The target is the tail assembly chaperone from Actinomycetes.

Target sequence: MGYLSAEQILTADDLKYEDVDVPEWGGTVRVREMPGTERDKFESAFLGKDGASVRMEGLEGFRARLAAATIVDEHGKPLFRSVAEAKRLGEKSATALQRVCDVATRLSRMSEADVKELAGN

Starting binder sequence: MTREEALRIFNSFPKAVQKALKEAAKKGGKAKPDPFYSGVIRKVAELWDMSDEDMDIFIEVVEEQ

Modelled complex:
Amino acid sequence: MGYLSAEQILTADDLKYEDVDVPEWGGTVRVREMPGTERDKFESAFLGKDGASVRMEGLEGFRARLAAATIVDEHGKPLFRSVAEAKRLGEKSATALQRVCDVATRLSRMSEADVKELAGN
Amino acid sequence: MTREEALRIFNSFPKAVQKALKEAAKKGGKAKPDPFYSGVIRKVAELWDMSDEDMDIFIEVVEEQ
Repeated sequence: MGYLSAEQILTADDLKYEDVDVPEWGGTVRVREMPGTERDKFESAFLGKDGASVRMEGLEGFRARLAAATIVDEHGKPLFRSVAEAKRLGEKSATALQRVCDVATRLSRMSEADVKELAGN
Repeated sequence: MTREEALRIFNSFPKAVQKALKEAAKKGGKAKPDPFYSGVIRKVAELWDMSDEDMDIFIEVVEEQ
């Protein structure tokens, strides 16, 4: 087998997702891994101007920001696309947000575990 | 708070934040007065409304990572 082409890479469906029941909101949301560029943006928000220290103000609204970054529609398109929308999501139940964040975290760690298992072989 | 819940909270953070939490837990630990706790641990405890017992559990779990 040869190496993948650019088109094969770009068309591969490589982001995991899980549908999560959220009774507090009266329905189900789809939670998906962040694409690489969105993850980079998400992580950089926690760094100070020196690029190394953690910015404490960046932790405000963490659950809402993680949820906003990972809740998508059935086509993988984010439901909350602006800072203002993510802030509004932060007004919702902390328990509901935590449940969504726990799923988002599990999906990310499943991907990390899969890579480590292959590399450790 | 259970140890499992504490671990899920810790794992939700980006690696830079996880590193800061681990460093703070090792320096500040349970043995030091509250004013010497790292700002990052205190901030997380505030945002998750942790009791003193919750903080003890969270710090212990973070130290194990």

All structures and effects on binding described here are computed predictions, not laboratory measurements.

Binding to the target under Lys15→Arg and Val17→Ala, both in the binder's second helix, is predicted to be impaired. Arginine keeps the salt bridge to target Glu112. Val17 rests against target Phe46, Val54 and Leu59, whereas alanine reaches only Phe46, so lost hydrophobic packing is the likelier cause. The starting binder remains the parent sequence, the design on which the next mutant is built and against which it is judged.

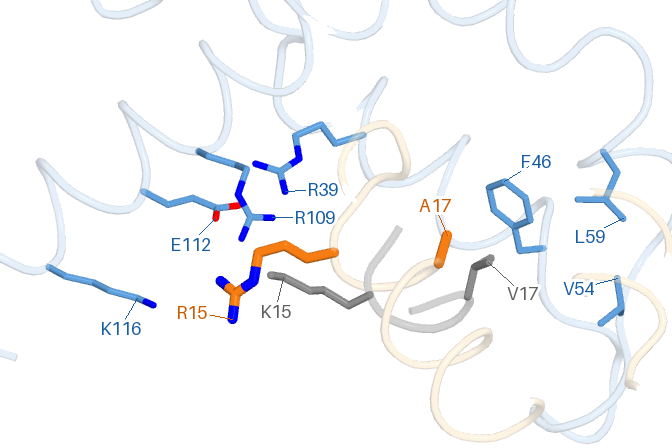
Val17→Ala and Lys15→Arg, with old side chains in gray, new ones in orange, and target residues including Phe46, Val54, Leu59 and Glu112 in blue. Dashes in these pictures mark polar contacts in a single prediction; the text follows the consensus of the predictions, so the two can differ.

For the mutant with Gly39→Ala and Lys43→Gly in the third helix, the computed result is a large loss relative to the parent sequence. Gly39 only grazes target Met56, but Lys43 lies along target Leu59 and Glu60 and forms a salt bridge with the latter. Glycine can do neither and may also loosen the helix, although the mutant cannot be placed reliably enough to check.

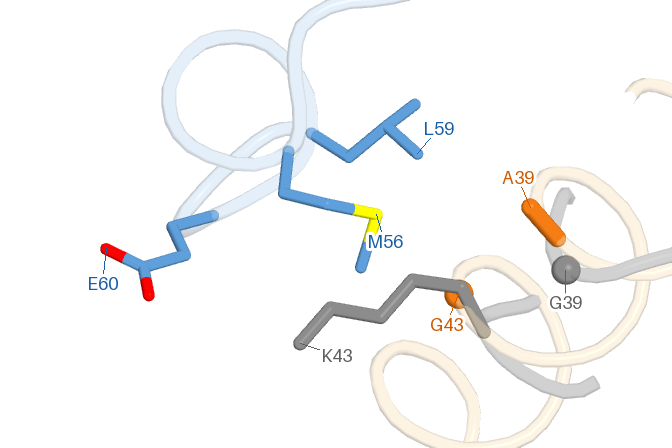
Lys43→Gly and Gly39→Ala beside target Met56, Leu59 and Glu60.

According to the prediction, Arg8→Lys, Asn11→Lys, Val17→Gln and Asp49→Asn make the binder much worse at holding the target. No dependable complex emerges. In the parent sequence, Arg8 pairs with target Asp102, Asn11 touches target Arg109, and Asp49 has no consistent partner. A positive charge beside Arg109 and a polar amide in Val17's hydrophobic site are both plausible liabilities.

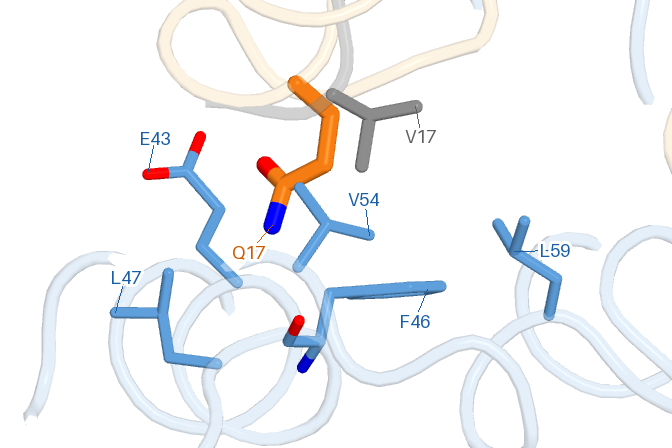
Val17→Gln, overlaid on the parent sequence's pose, with target Phe46, Val54 and Leu59.

With Ser12→Ala, Phe13→Ala, Val17→Glu and Val40→Ser, the binder is expected to bind far less readily. Its position on the target becomes uncertain. The original residues together cover target Phe46, Val54, Met56, Leu59, Phe62 and Thr105, a largely nonpolar surface. Smaller, polar or charged replacements probably suit it poorly, though no one substitution can be singled out.

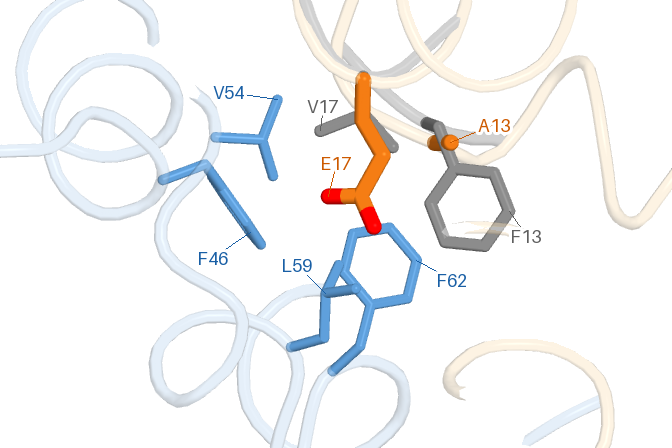
Val17→Glu and Phe13→Ala, overlaid on the parent sequence's pose, with target Phe46, Val54, Leu59 and Phe62.

My read on the prediction for Ser12→Met is a gain in affinity. In the binder's first helix, serine touches target Phe62 and Thr105; methionine keeps Phe62 and exchanges Thr105 for Cys101. Its long, flexible, nonpolar side chain seems to fill this site better, even though binder Pro14 loses target Phe42 and binder Trp48 loses Phe62. This mutant becomes the parent sequence.

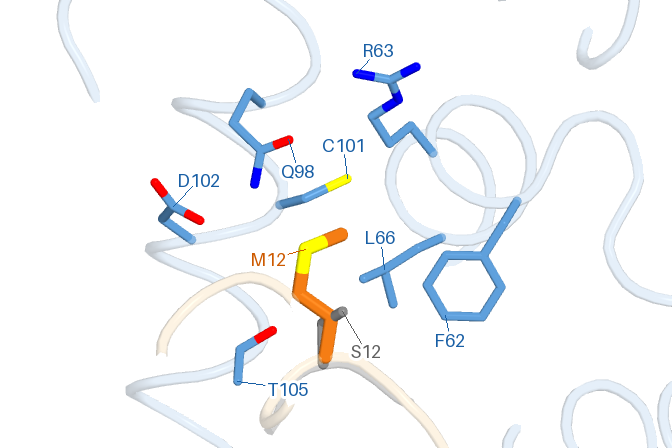
Ser12→Met among target Phe62, Leu66, Cys101 and Thr105.

Modelled binding under Lys43→Asn is severely impaired. Asparagine keeps target Leu59 and picks up Met56, but gives up both the packing and the salt bridge with Glu60. Binder Pro14 and Val17 also part from target Phe62 and Leu59, respectively. Together with the earlier glycine mutant, this suggests that lysine's reach and positive charge matter here.

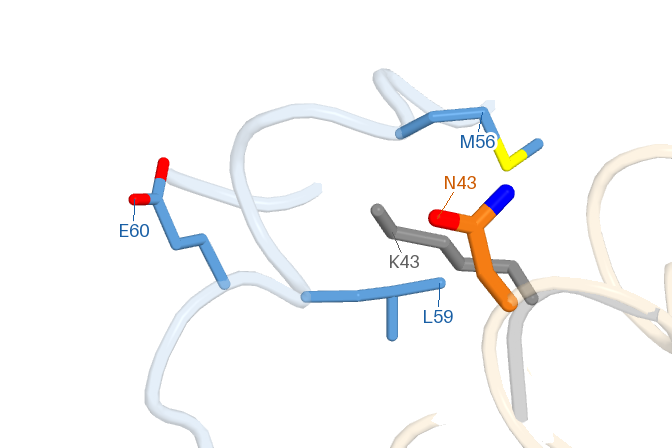
Lys43→Asn beside target Met56, Leu59 and Glu60.

For Met12→Leu, Val17→Leu, Phe36→Asp and Trp48→Thr, the predicted result is a loss relative to the parent sequence. Leu12 retains target Phe62 and Cys101 and adds Arg63, while Leu17 loses target Leu59. Thr48 touches Phe62 but lacks tryptophan's contact with Arg63 and its hydrogen bond to target Gln98. Binder loop position 36 has no regular partner either way. The cost could be spread over several substitutions.

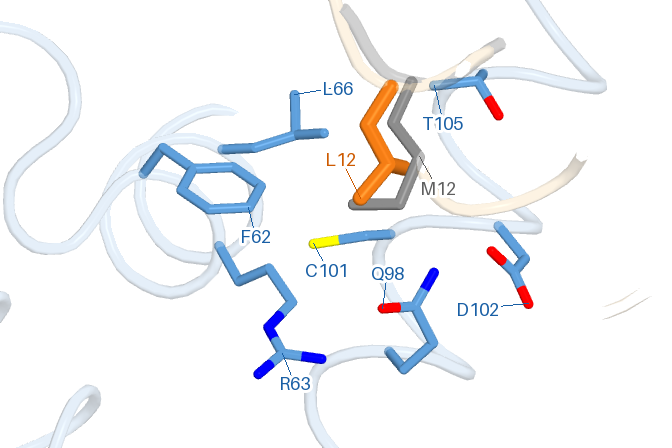
Met12→Leu among target Phe62, Arg63, Gln98 and Cys101.

According to the prediction, Phe13→Leu and Leu47→Gln make the binder better at holding the target. Leu13, in the loop after the first helix, keeps target Phe62 but releases Leu59. Gln47, in the third helix, preserves the contact with target Leu59 and the backbone hydrogen bond to Arg63, while adding contact with Glu60 and a hydrogen bond to the backbone of Gly61. Binder Met12 also gains target Leu66 and Asp102, and the backbone of binder Lys15 bonds to target Glu43. The new amide may help by satisfying a polar group that leucine cannot, but neither substitution is tested alone. Both enter the parent sequence.

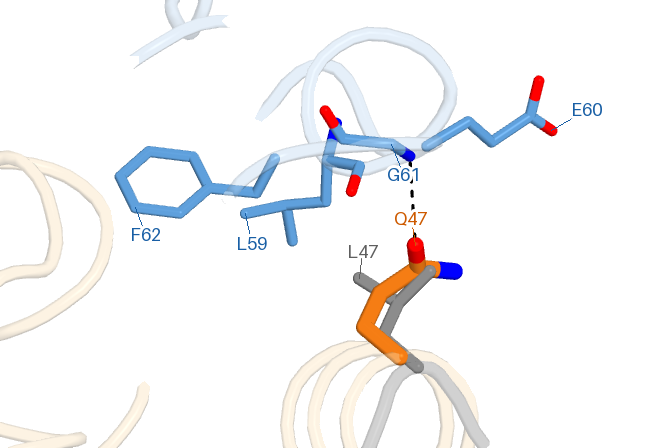
Leu47→Gln beside target Leu59, Glu60, Gly61 and Phe62.

Carrying Met12→Ser, Val17→His, Gly39→Ala and Val40→Ile, the binder is modelled as binding much less readily. It has no trustworthy bound arrangement, so only the old contacts offer clues. Serine is unlikely to span Met12's site across target Phe62, Leu66, Cys101 and Asp102, histidine brings bulk and polarity to Val17's site, and the other two substitutions add volume near target Met56.

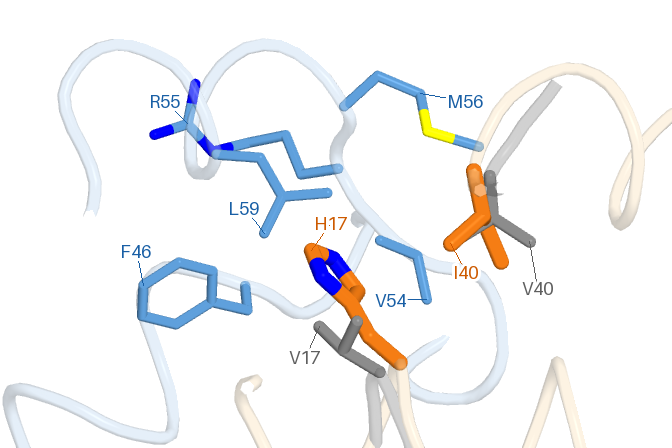
Val17→His and Val40→Ile, overlaid on the parent sequence's pose, with target Phe46, Val54, Met56 and Leu59.

My read on Lys15→Tyr is no real difference in predicted affinity. Both residues hydrogen-bond to target Glu43 through their backbone, which would explain why the side chain can be exchanged in this case. The parent sequence keeps lysine.

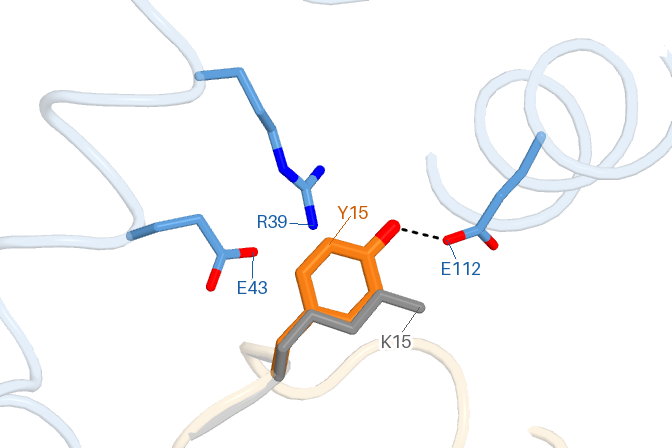
Lys15→Tyr near target Arg39, Glu43 and Glu112.

Binding under Lys15→His and Gly39→Phe is predicted to be greatly impaired. His15 keeps the backbone bond to target Glu43, and Phe39 settles against target Met56. Despite some new contacts elsewhere, binder Leu13, Ala16 and Val17 lose target Phe62, Leu47 and Phe46, respectively. A ring in place of glycine may push the binder off its hydrophobic seat, though histidine could also contribute.

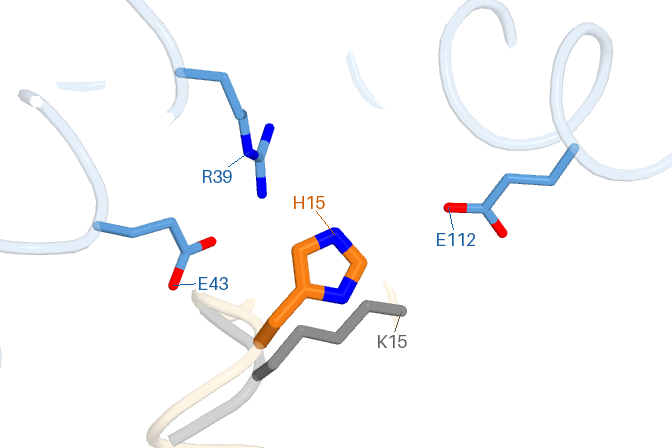
Lys15→His near target Arg39, Glu43 and Glu112.

For Met12→Leu alone, the computed result is a large loss against the parent sequence. Leucine holds on to target Cys101 but no longer meets Phe62, Leu66 or Asp102. Since both side chains are hydrophobic, shape is the probable difference: in this background, branched leucine seems unable to follow methionine's extended path.

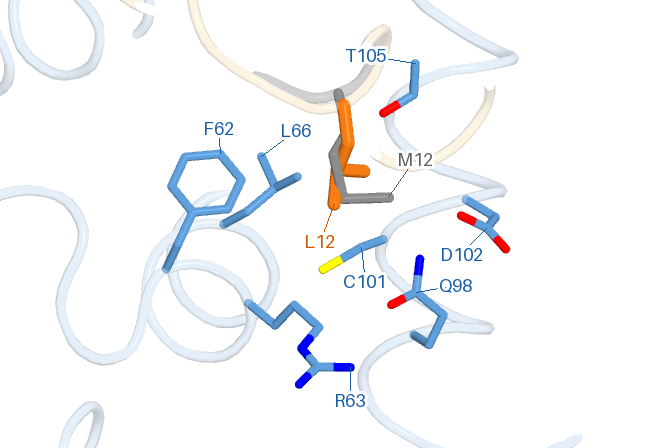
Met12→Leu among target Phe62, Leu66, Cys101 and Asp102.

The prediction has Val44→Ser making the binder far worse at holding the target. No reliable placement is found. Val44 only brushes target Leu59, so its interface contacts do not explain the size of the loss. It may instead support the third helix within the binder's own fold.

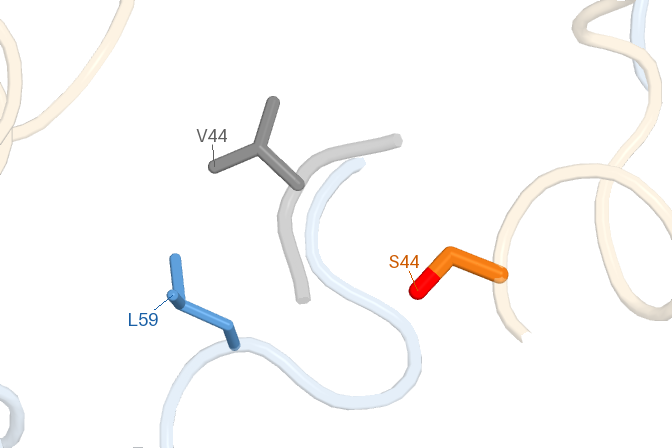
Val44→Ser, overlaid on the parent sequence's pose, with target Leu59.

With Asn11→Phe, Lys15→Tyr, Ala16→Val and Phe36→Glu, the binder is expected to bind more readily. Where Asn11 leans on target Arg109, Phe11 meets target Met110, and the backbones of binder Phe11 and Leu13 both hydrogen-bond to Arg109. Val16 extends alanine's contact with target Leu47 to Phe46 and Val54, although binder Val17 loses Phe46 and binder Arg8 loses its salt bridge to target Asp102. Tyr15 made little difference alone and Glu36 has no steady partner, so the added nonpolar surface at positions 11 and 16 is a likely but unproven explanation. All four substitutions pass into the parent sequence.

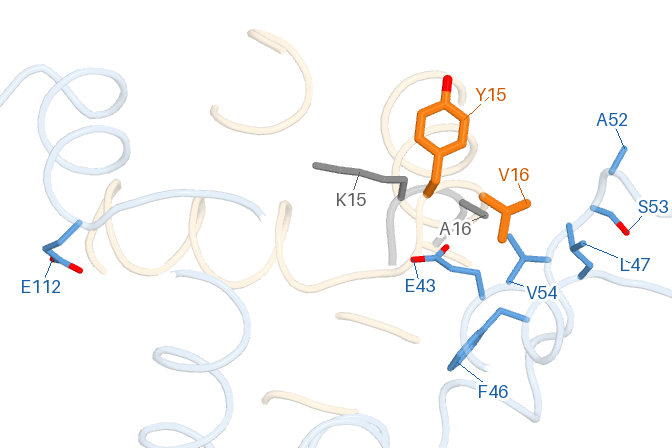
Ala16→Val and Lys15→Tyr with target Glu43, Phe46, Leu47 and Val54.

My read on Phe11→Glu and Val40→Phe is a large loss in modelled affinity. Glu11 forms a salt bridge with target Arg109, but the contact with target Met110 and both backbone bonds to Arg109 disappear. Phe40 touches target Met56 as valine does, while binder Leu13 loses target Phe62. The new charge pair apparently cannot offset what the two substitutions disturb.

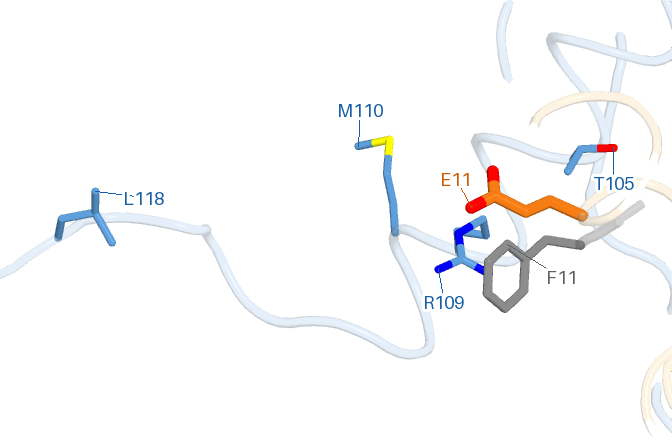
Phe11→Glu among target Thr105, Arg109, Met110 and Leu118.

Predicted binding under Arg3→Leu and Met12→His is sharply impaired. The mutant cannot be positioned with confidence. In the parent sequence, Arg3 in the first helix touches target Ala119 and hydrogen-bonds to its backbone, a bond that leucine's side chain cannot make. Histidine puts a rigid, polar ring into methionine's mostly nonpolar site. Either change could be responsible.

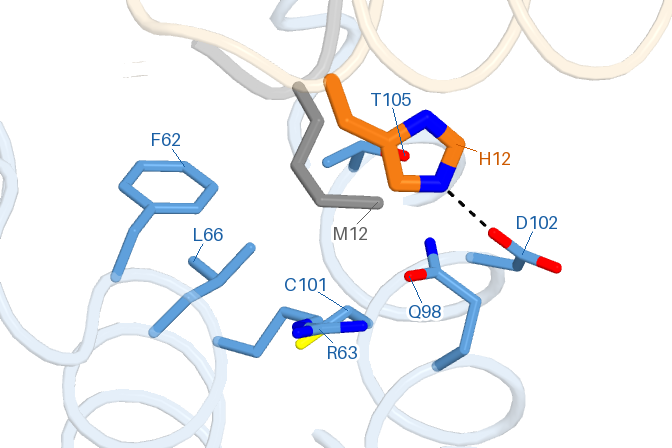
Met12→His, overlaid on the parent sequence's pose, with target Phe62, Leu66, Cys101 and Asp102.

For Phe11→Lys and Leu13→Phe, the computed result is a large loss relative to the parent sequence. Lys11 gives up target Met110 and brings a positive charge close to target Arg109. Phe13 regains target Leu59, but neither position keeps its backbone bond to Arg109, and binder Met12, Tyr15 and Val16 lose target Leu66, Glu43 and Phe46, respectively. Charge repulsion is a reasonable suspect, though it cannot be separated from the return of phenylalanine.

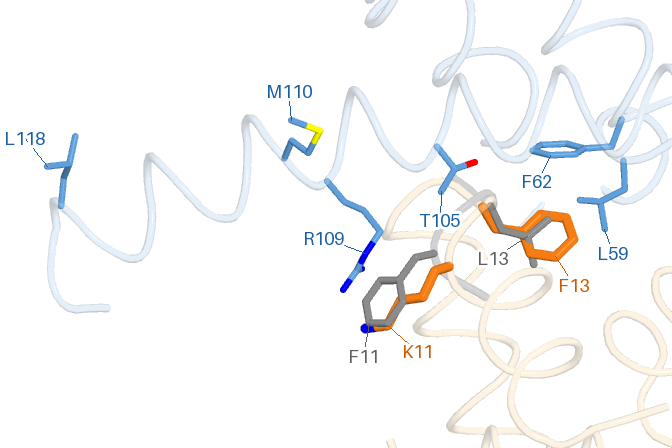
Phe11→Lys and Leu13→Phe with target Leu59, Phe62, Arg109 and Met110.

The best design overall carries Asn11→Phe, Ser12→Met, Phe13→Leu, Lys15→Tyr, Ala16→Val, Phe36→Glu and Leu47→Gln. It is predicted to bind far better than the starting binder, and its interface is modelled with confidence.

Final binder sequence: MTREEALRIFFMLPYVVQKALKEAAKKGGKAKPDPEYSGVIRKVAEQWDMSDEDMDIFIEVVEEQ

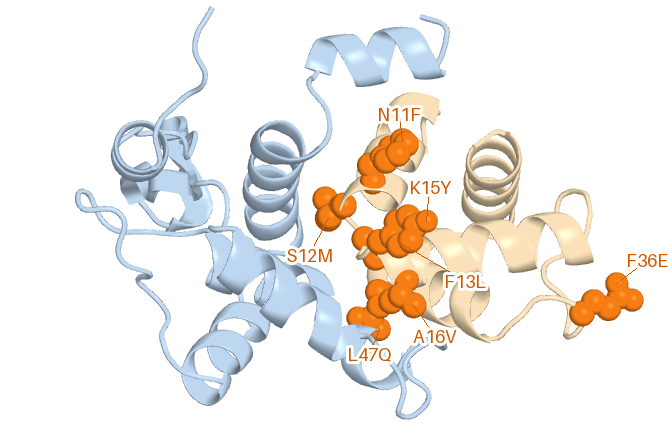
The final complex, with the target in pale blue, the binder in pale orange, and side chains that differ from the start as orange spheres.

The predictions favor a closely fitted, mostly hydrophobic stretch at binder positions 11 to 17. The clearest preference is for flexible, unbranched methionine at 12, facing target Phe62, Leu66 and Cys101. Phe11 against target Met110, Leu13 against Phe62, and Val16 against Phe46, Leu47 and Val54 are favored as parts of combined changes. Valine at 17 is worth keeping against target Val54 and Leu59, since every mutant replacing it fares worse, though none changes it alone. Position 15 binds through its backbone and accepts lysine or tyrosine.

On the binder's third helix, the predictions favor a long, positive side chain at 43 for target Glu60, valine over serine at 44 and, in combination with Leu13, a hydrogen-bonding glutamine at 47 for the backbone of target Gly61. Gly39 and Val40 near target Met56, and Trp48 at target Arg63 and Gln98, are best retained, on weaker evidence. The changes to avoid are shortening Lys43, putting leucine at 12 or serine at 44 and, more tentatively, placing either charge at 11, a polar residue at 17 or extra bulk at 39 and 40.